# Mutating a minibinder against a Mycobacteriales ATP-dependent DNA ligase

The target was an ATP-dependent DNA ligase from Mycobacteriales, possibly a single domain of it.

Target sequence: MADHDVRFSASRVRVAGIDFEFDVAIDGRTLGTLYVSEGNLQWRPKHGQKRIPISWKEFAEWAES

Starting binder: DKPRATLDVDENGNVTLTIPRDEEEERPGITIKMTVDGETREFPNVTPAEALMIFAAAAFAIGNEEPARLFLRAAEKAEAD

The predicted pose of the binder on its target:
């Protein structure tokens, strides 16, 4: 099995200013899309509502609780 | 215990995340489809901690080190449970 490991590689020089979009599914059911960008974090639920901005402060408070 | 995901950021800012996998053992879990610069990559059957590590790697690659560390902290929290 040549592909046992899952690898992510990126050069910072080439991804600066480019957004990452992560579709999240659990057990085959889409939960929503996470947008990671230079300035913010946004969440869009699977129902197609507007992106909900999540401040880094709000996220830090949850992670530290 | 299985090996944990490892995240390496070298002195040039290049990011490498490795998520070790047992062979073709199917596990319940999260599937993450990452889209960047028009290209999509899939990470099937990851745990919540591994998903957060993927997000941390992306934040590091963008240059957002403080947010990346928040994702790493969240990953530690998820693994503790």
């Amino acid at each position: 099995m040549a592909d046992h490991d899952v690898r992510f590689s990126a050069s910072r020089v080439r991804v600066a200013g480019i957004d990452f979009e992560f579709d999240v599914a659990i057990d085959g059911r889409t939960l929503g899309t996470l947008y990671v960008s230079e300035g913010n974090l946004q969440w869009r639920p699977k129902h197609g509502q507007k992106r909900i901005p999540i401040s880094w402060k709000e996220f830090a408070e949850w992670a530290e609780s | 215990d299985k090996p944990r995901a490892t995240l390496d950021v070298d002195e040039n800012g290049n990011v490498t995340l490795t998520i070790p996998r047992d062979e073709e053992e199917e596990r319940p879990g999260i599937t993450i489809k990452m889209t960047v610069d028009g290209e999509t990559r899939e990470f099937p059957n990851v745990t919540p901690a591994e998903a957060l590590m993927i997000f941390a790697a992306a934040a590091f690659a963008i240059g957002n080190e403080e947010p990346a560390r928040l994702f790493l902290r969240a990953a530690e929290k998820a693994e503790a449970d």

All structures and effects on binding were computed predictions, not measurements.

## M34N

The first candidate modeled was M34N, and it appeared to impair binding. In the binder's third strand, M34 had rested against the target's F8, F20 and F22. With asparagine there, the binder could not be placed reliably, probably because a short polar amide suited that aromatic cluster poorly. The starting sequence remained the working design.

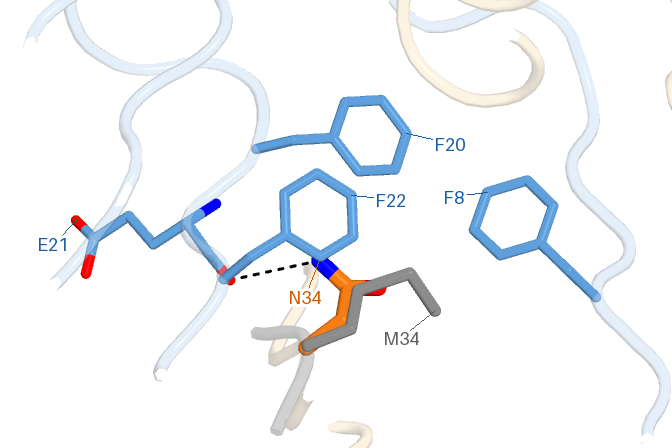
M34N beside target F8, F20 and F22, with the old side chain gray, the new one orange and target residues blue. Only one of the repeated predictions is pictured each time, with dashes for its possible hydrogen bonds; the text goes by what most predictions agree on, which may be fewer bonds.

## L17I + M34A + G63K

For this binder, L17I + M34A + G63K was predicted to hinder binding. I17 preserved the second strand's contacts with target F8, and loop residue K63 only grazed target R12 and R14. A34 still reached target F22 but lost F8 and F20. That lost packing was a plausible cause, though not an isolated one, and the set was dropped.

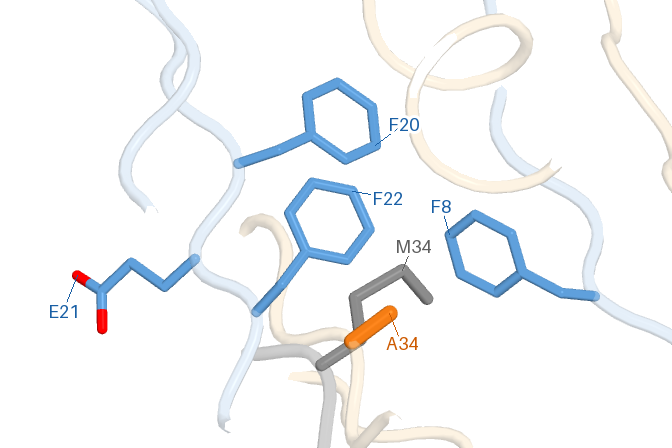
M34A with target F8, F20 and F22.

## I32M + M34N + I62M

Adding I32M + M34N + I62M was expected to make binding tighter. Binder position 32 moved from the target's F22 and V24 to its F8, F20 and F22, while N34 lay against target I18 and F20. In the first helix, M62 gained target I18 and gave up E38.

Binder G29 also switched backbone partners from target D27 to A25, suggesting that the third strand had slid by two residues. Asparagine may have become tolerable because M32 now filled the aromatic cluster. All three mutations entered the working design.

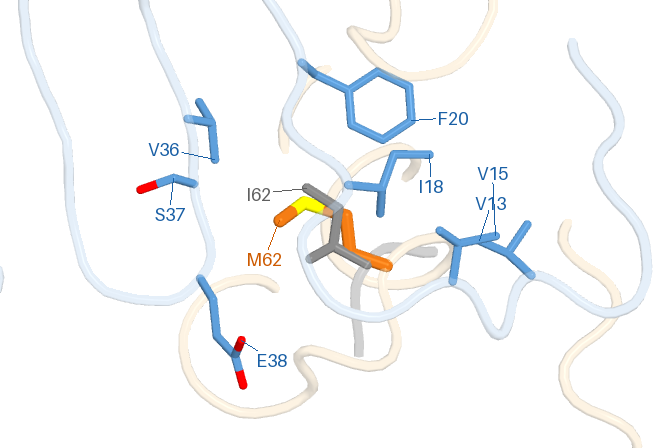
I62M among target I18, F20, V36, S37 and E38.

## R27L + N34W + K77L

When R27L + N34W + K77L was modeled, it appeared to impair binding severely, and it was discarded. Loop residue R27 had hardly met the target, but N34 had lain on target I18 and F20, and K77, in the second helix, had contacted target W62, A63 and S65. No dependable complex emerged, so tryptophan's bulk and the loss of lysine's hydrogen bond to S65 were only suspects.

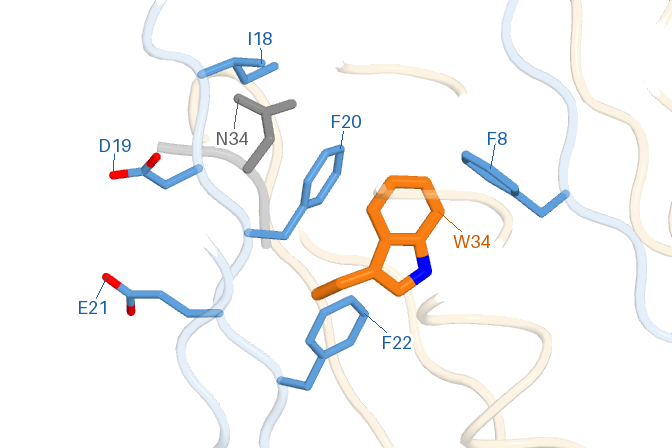
N34W laid onto the earlier pose, near target F8, I18, F20 and F22.

## T16I

T16I was essentially binding-neutral in the prediction and was not kept. Threonine and isoleucine alike merely brushed target F8 and S9 from the second strand, so the added hydrophobic surface presumably had little to bury against.

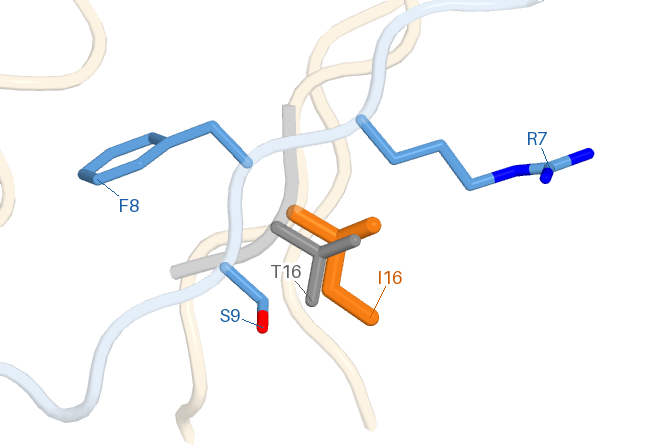
T16I alongside target R7, F8 and S9.

## L17M + A61F + R73N

Adding L17M + A61F + R73N was predicted to make binding much weaker. L17 had packed against target F8 and paired with its backbone, whereas A61 had only skimmed target A10 and V13, and R73 target A63. The candidate had no trustworthy placement and was set aside. Disturbed packing at 17 or crowding by phenylalanine at 61 could have contributed.

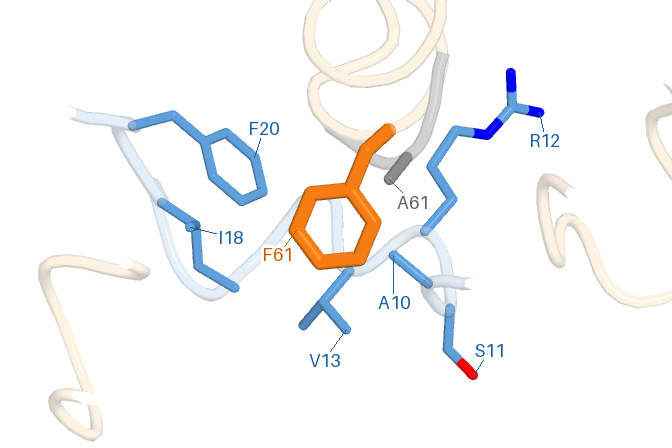
A61F near target A10, V13, I18 and F20.

## A61V

Here A61V was modeled, and it appeared to enhance binding. Alanine had scarcely reached the target from the first helix, but valine packed against target F8 and F20 and made a backbone hydrogen bond with target V13. Binder G13 also paired with target R12. Two extra methyl groups seemed to fill a gap beside the aromatic rings, and V61 joined the working design.

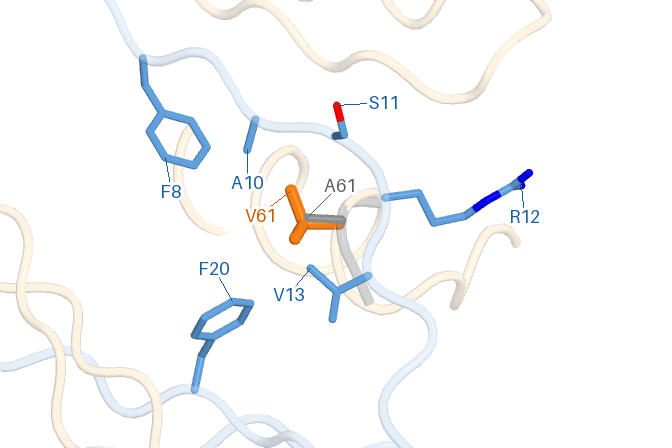
A61V with target F8, A10, V13 and F20.

## M62V

For this binder, M62V was computed to hinder binding greatly, so methionine stayed. Valine retained the contacts with target I18, F20, V36 and S37 and added E38, which did not explain the drop. Farther away, the binder lost contacts with target D5, V6 and F8. A β-branched residue may have seated the helix less well than flexible methionine.

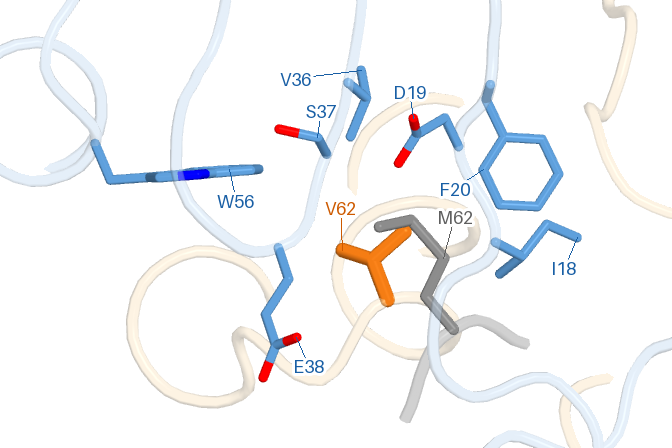
M62V among target I18, F20, V36, S37 and E38.

## K33R

Adding K33R was expected to make binding little different. Arginine kept the third strand's backbone bond to target E21 and added salt bridges to target E21 and D23. Such pairs often repay little more than the cost of shedding water, which may have applied here. The working design kept lysine.

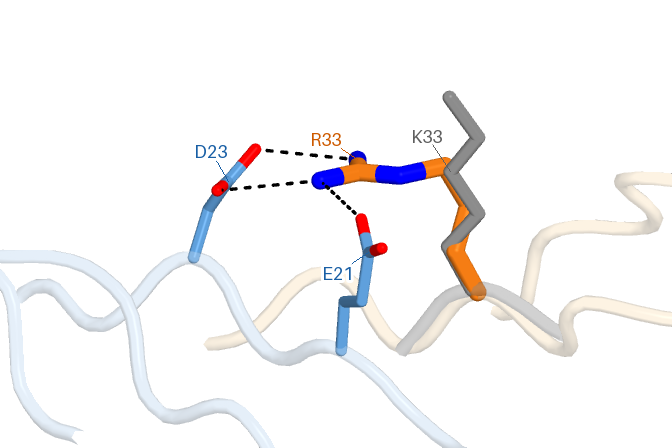
K33R beside target E21 and D23.

## P28I

The modeled P28I mutation appeared to impair binding sharply and was rejected. Proline had grazed target A25, and isoleucine made only glancing contact with target V24, A25 and I26. Elsewhere, hydrogen bonds to target D5 and D27 and packing against V6 disappeared. Proline's rigidity may have shaped the loop leading into the third strand.

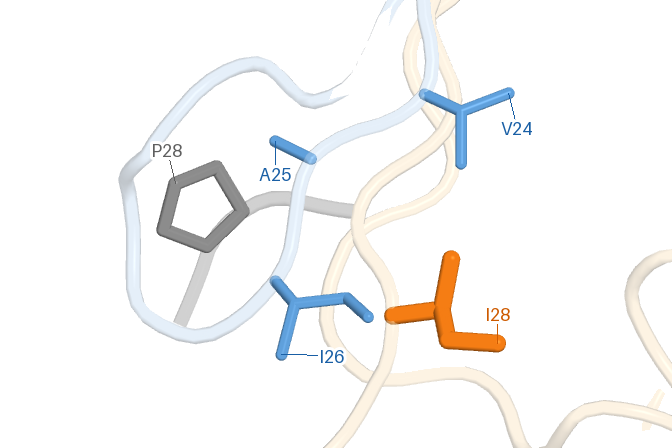
P28I near target V24, A25 and I26, with the old binder laid onto the new pose.

## F71P

F71P hindered predicted binding severely. From the second helix, F71 had nestled among target L34, V36, L41, W56 and F59. The proline candidate gave no credible complex, probably because it both emptied that hydrophobic pocket and broke the helix's backbone hydrogen bonding. Phenylalanine was retained.

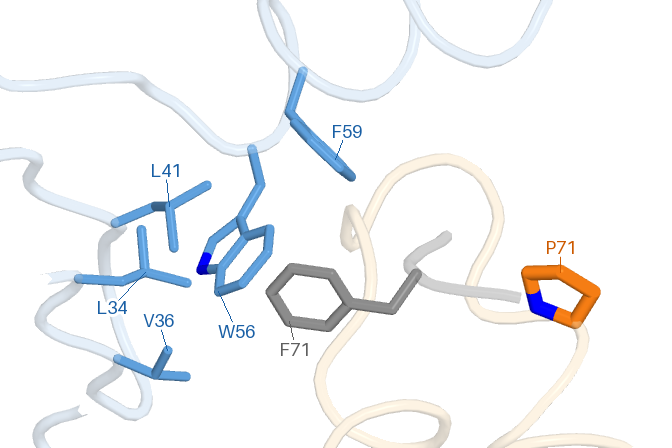
F71P laid onto the earlier pose, among target L34, V36, L41, W56 and F59.

## P67G

Adding P67G was predicted to make binding tighter. Proline, early in the second helix, had packed against target W56, which glycine hardly reached. Binder R41 exchanged packing against target F8 for a hydrogen bond to the backbone of target R7. These contacts offered no clear explanation, though glycine may have let the helix settle differently. G67 was carried forward.

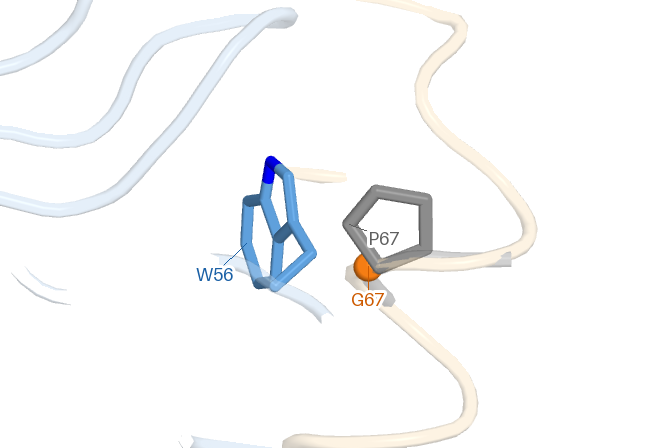
P67G next to target W56.

## T31I + M32I + F60T

This candidate carried T31I + M32I + F60T, which in the model appeared to impair binding greatly. Position 60 stayed marginal to target R12, but I32 lost target F8 and F20 and returned to F22 and V24. Binder residue 31 paired with target A25 instead of D23. The strand had apparently slipped back to its starting register, now without methionine at 34 to fill the aromatic cluster. None of the three was kept.

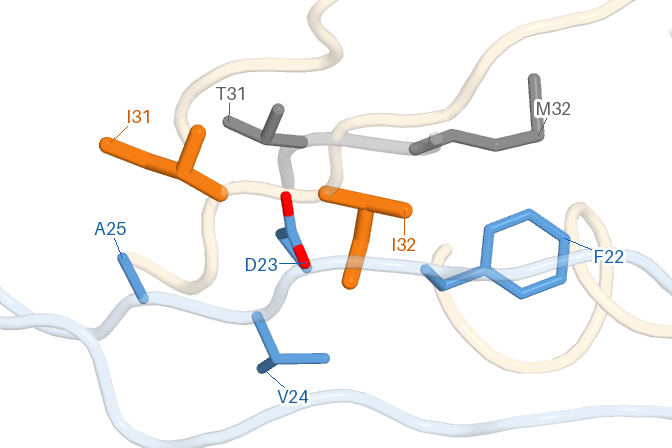
M32I and T31I along target F22, D23, V24 and A25, with the old binder laid onto the new pose.

## M32G

For this binder, M32G was predicted to hinder binding badly. Glycine removed the side chain that had spanned target F8, F20 and F22, and no reliable docking remained. This supported reading M32 as an anchor, and it stayed in place.

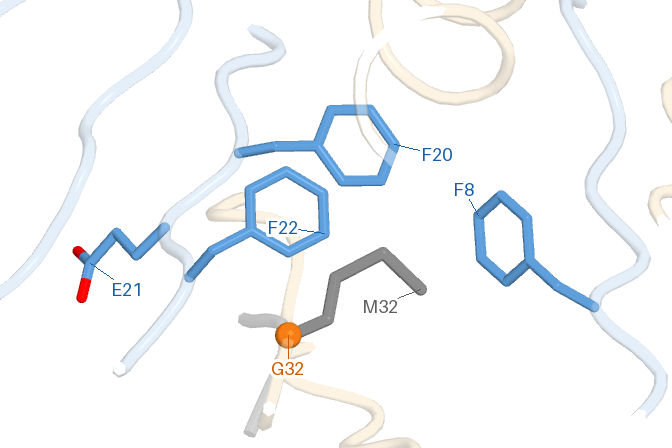
M32G with target F8, F20 and F22.

## V15F

Adding V15F was expected to make binding far weaker. Phenylalanine kept the second strand's backbone bond to target A10 and added packing against target F8 and A10. However, binder N14 and R21 lost their hydrogen bonds to target S11 and D5, so the ring may have wedged the strand out of its preferred position. Valine was retained.

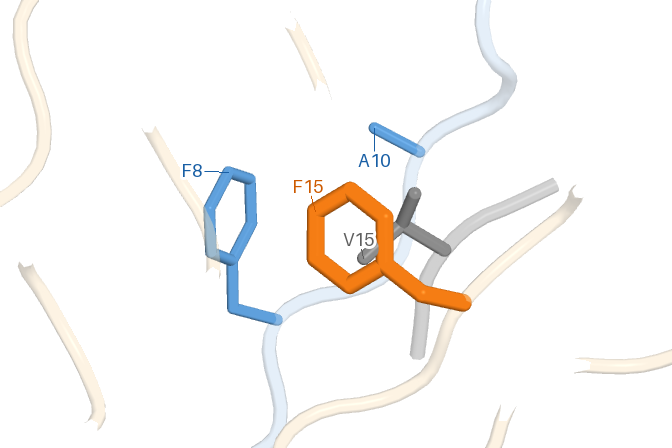
V15F beside target F8 and A10.

## M62V with G67 present

Modeled again, now alongside G67, M62V appeared to impair binding heavily. Valine touched target I18, F20, S37 and E38 but lost V36, while binder N45 lost its hydrogen bonds to target D27. Methionine's longer, unbranched side chain again seemed the better fit, and the working design was unchanged.

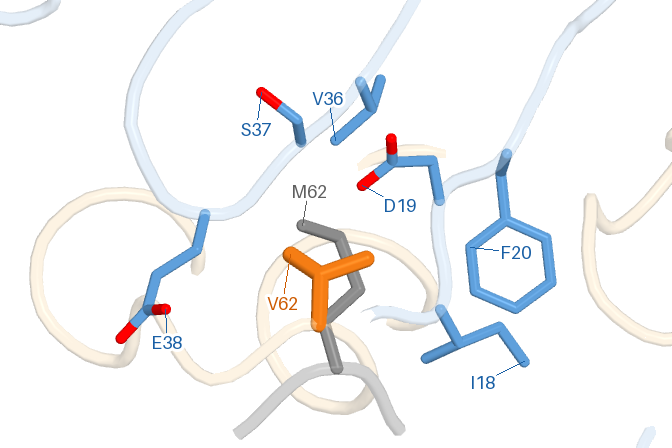
M62V near target I18, F20, V36, S37 and E38.

## L17H

L17H strongly hindered computed binding and was not adopted. Leucine had held target F8 through both backbone and side chain, whereas histidine made no consistent contact. The binder shifted, and its second strand lost hydrogen bonds to target A10, S11 and R12. A polar imidazole was probably hard to bury against the phenyl ring.

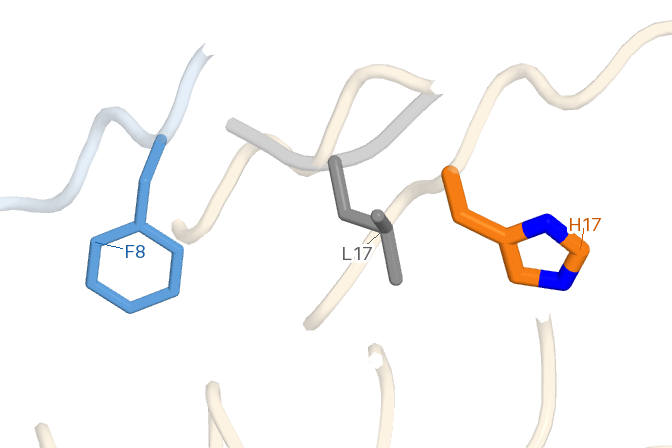
L17H next to target F8.

## V15F + P48E + K77E

Adding V15F + P48E + K77E was predicted to make binding much weaker, and the binder found no convincing position. V15 had paired with target A10, P48 in the first helix had rested on target I26, and K77 had engaged target W62, A63 and S65. V15F had already been very damaging alone, so any further cost of putting glutamates against those largely nonpolar surfaces was unknown. The set was dropped.

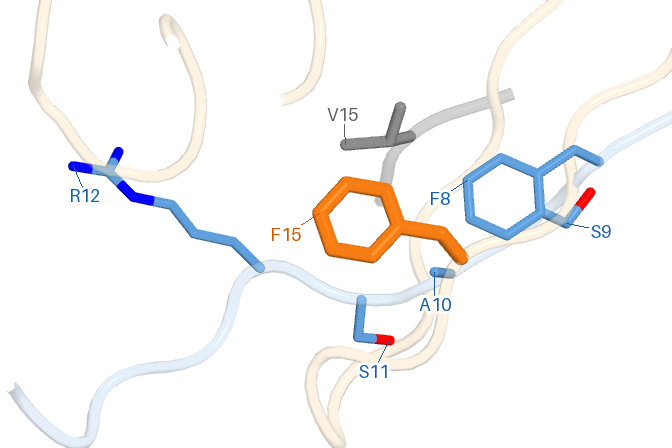
V15F laid onto the earlier pose, along target residues F8 to R12.

## The final design and what the target favored

The best design carried I32M + M34N + A61V + I62M + P67G. It was predicted to bind far better than the start, with a confidently modeled interface.

Final binder: DKPRATLDVDENGNVTLTIPRDEEEERPGITMKNTVDGETREFPNVTPAEALMIFAAAAFVMGNEEGARLFLRAAEKAEAD

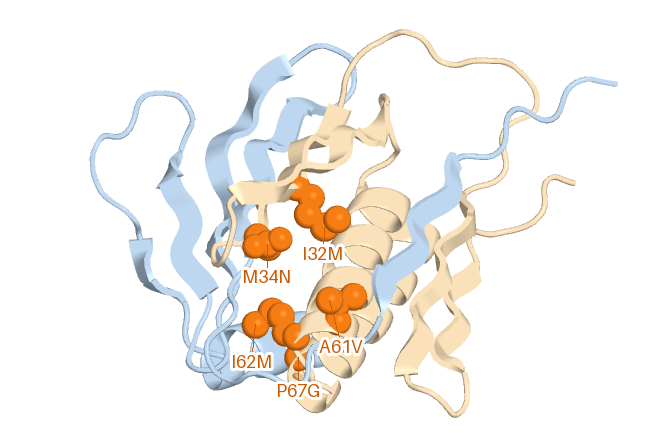
The final complex, with the target pale blue, the binder pale orange and side chains that differ from the start as orange spheres.

The predictions favored a binder that paired backbones with two target strands, through binder residues 13 to 19 and 29 to 35, and buried the target's F8, F20 and F22. That cluster was best served by medium-sized nonpolar side chains: leucine at 17, methionine at 32 and valine at 61. Asparagine at 34 fared well only in designs that also had M32 and M62. Methionine at 62 covered target I18, F20 and V36, and phenylalanine at 71 filled the pocket by target W56 and F59. Valine at 15, proline at 28 and glycine at 67 were preferred to the alternatives tried.

The models argued against removing the side chain at 32, and against histidine at 17, a bulky ring at 15, valine at 62 or proline at 71. Extra salt bridges at 33 and extra hydrophobicity at 16 brought no predicted gain. Overall, the predictions favored filling the hydrophobic sites while keeping the strands paired over simply adding contacts.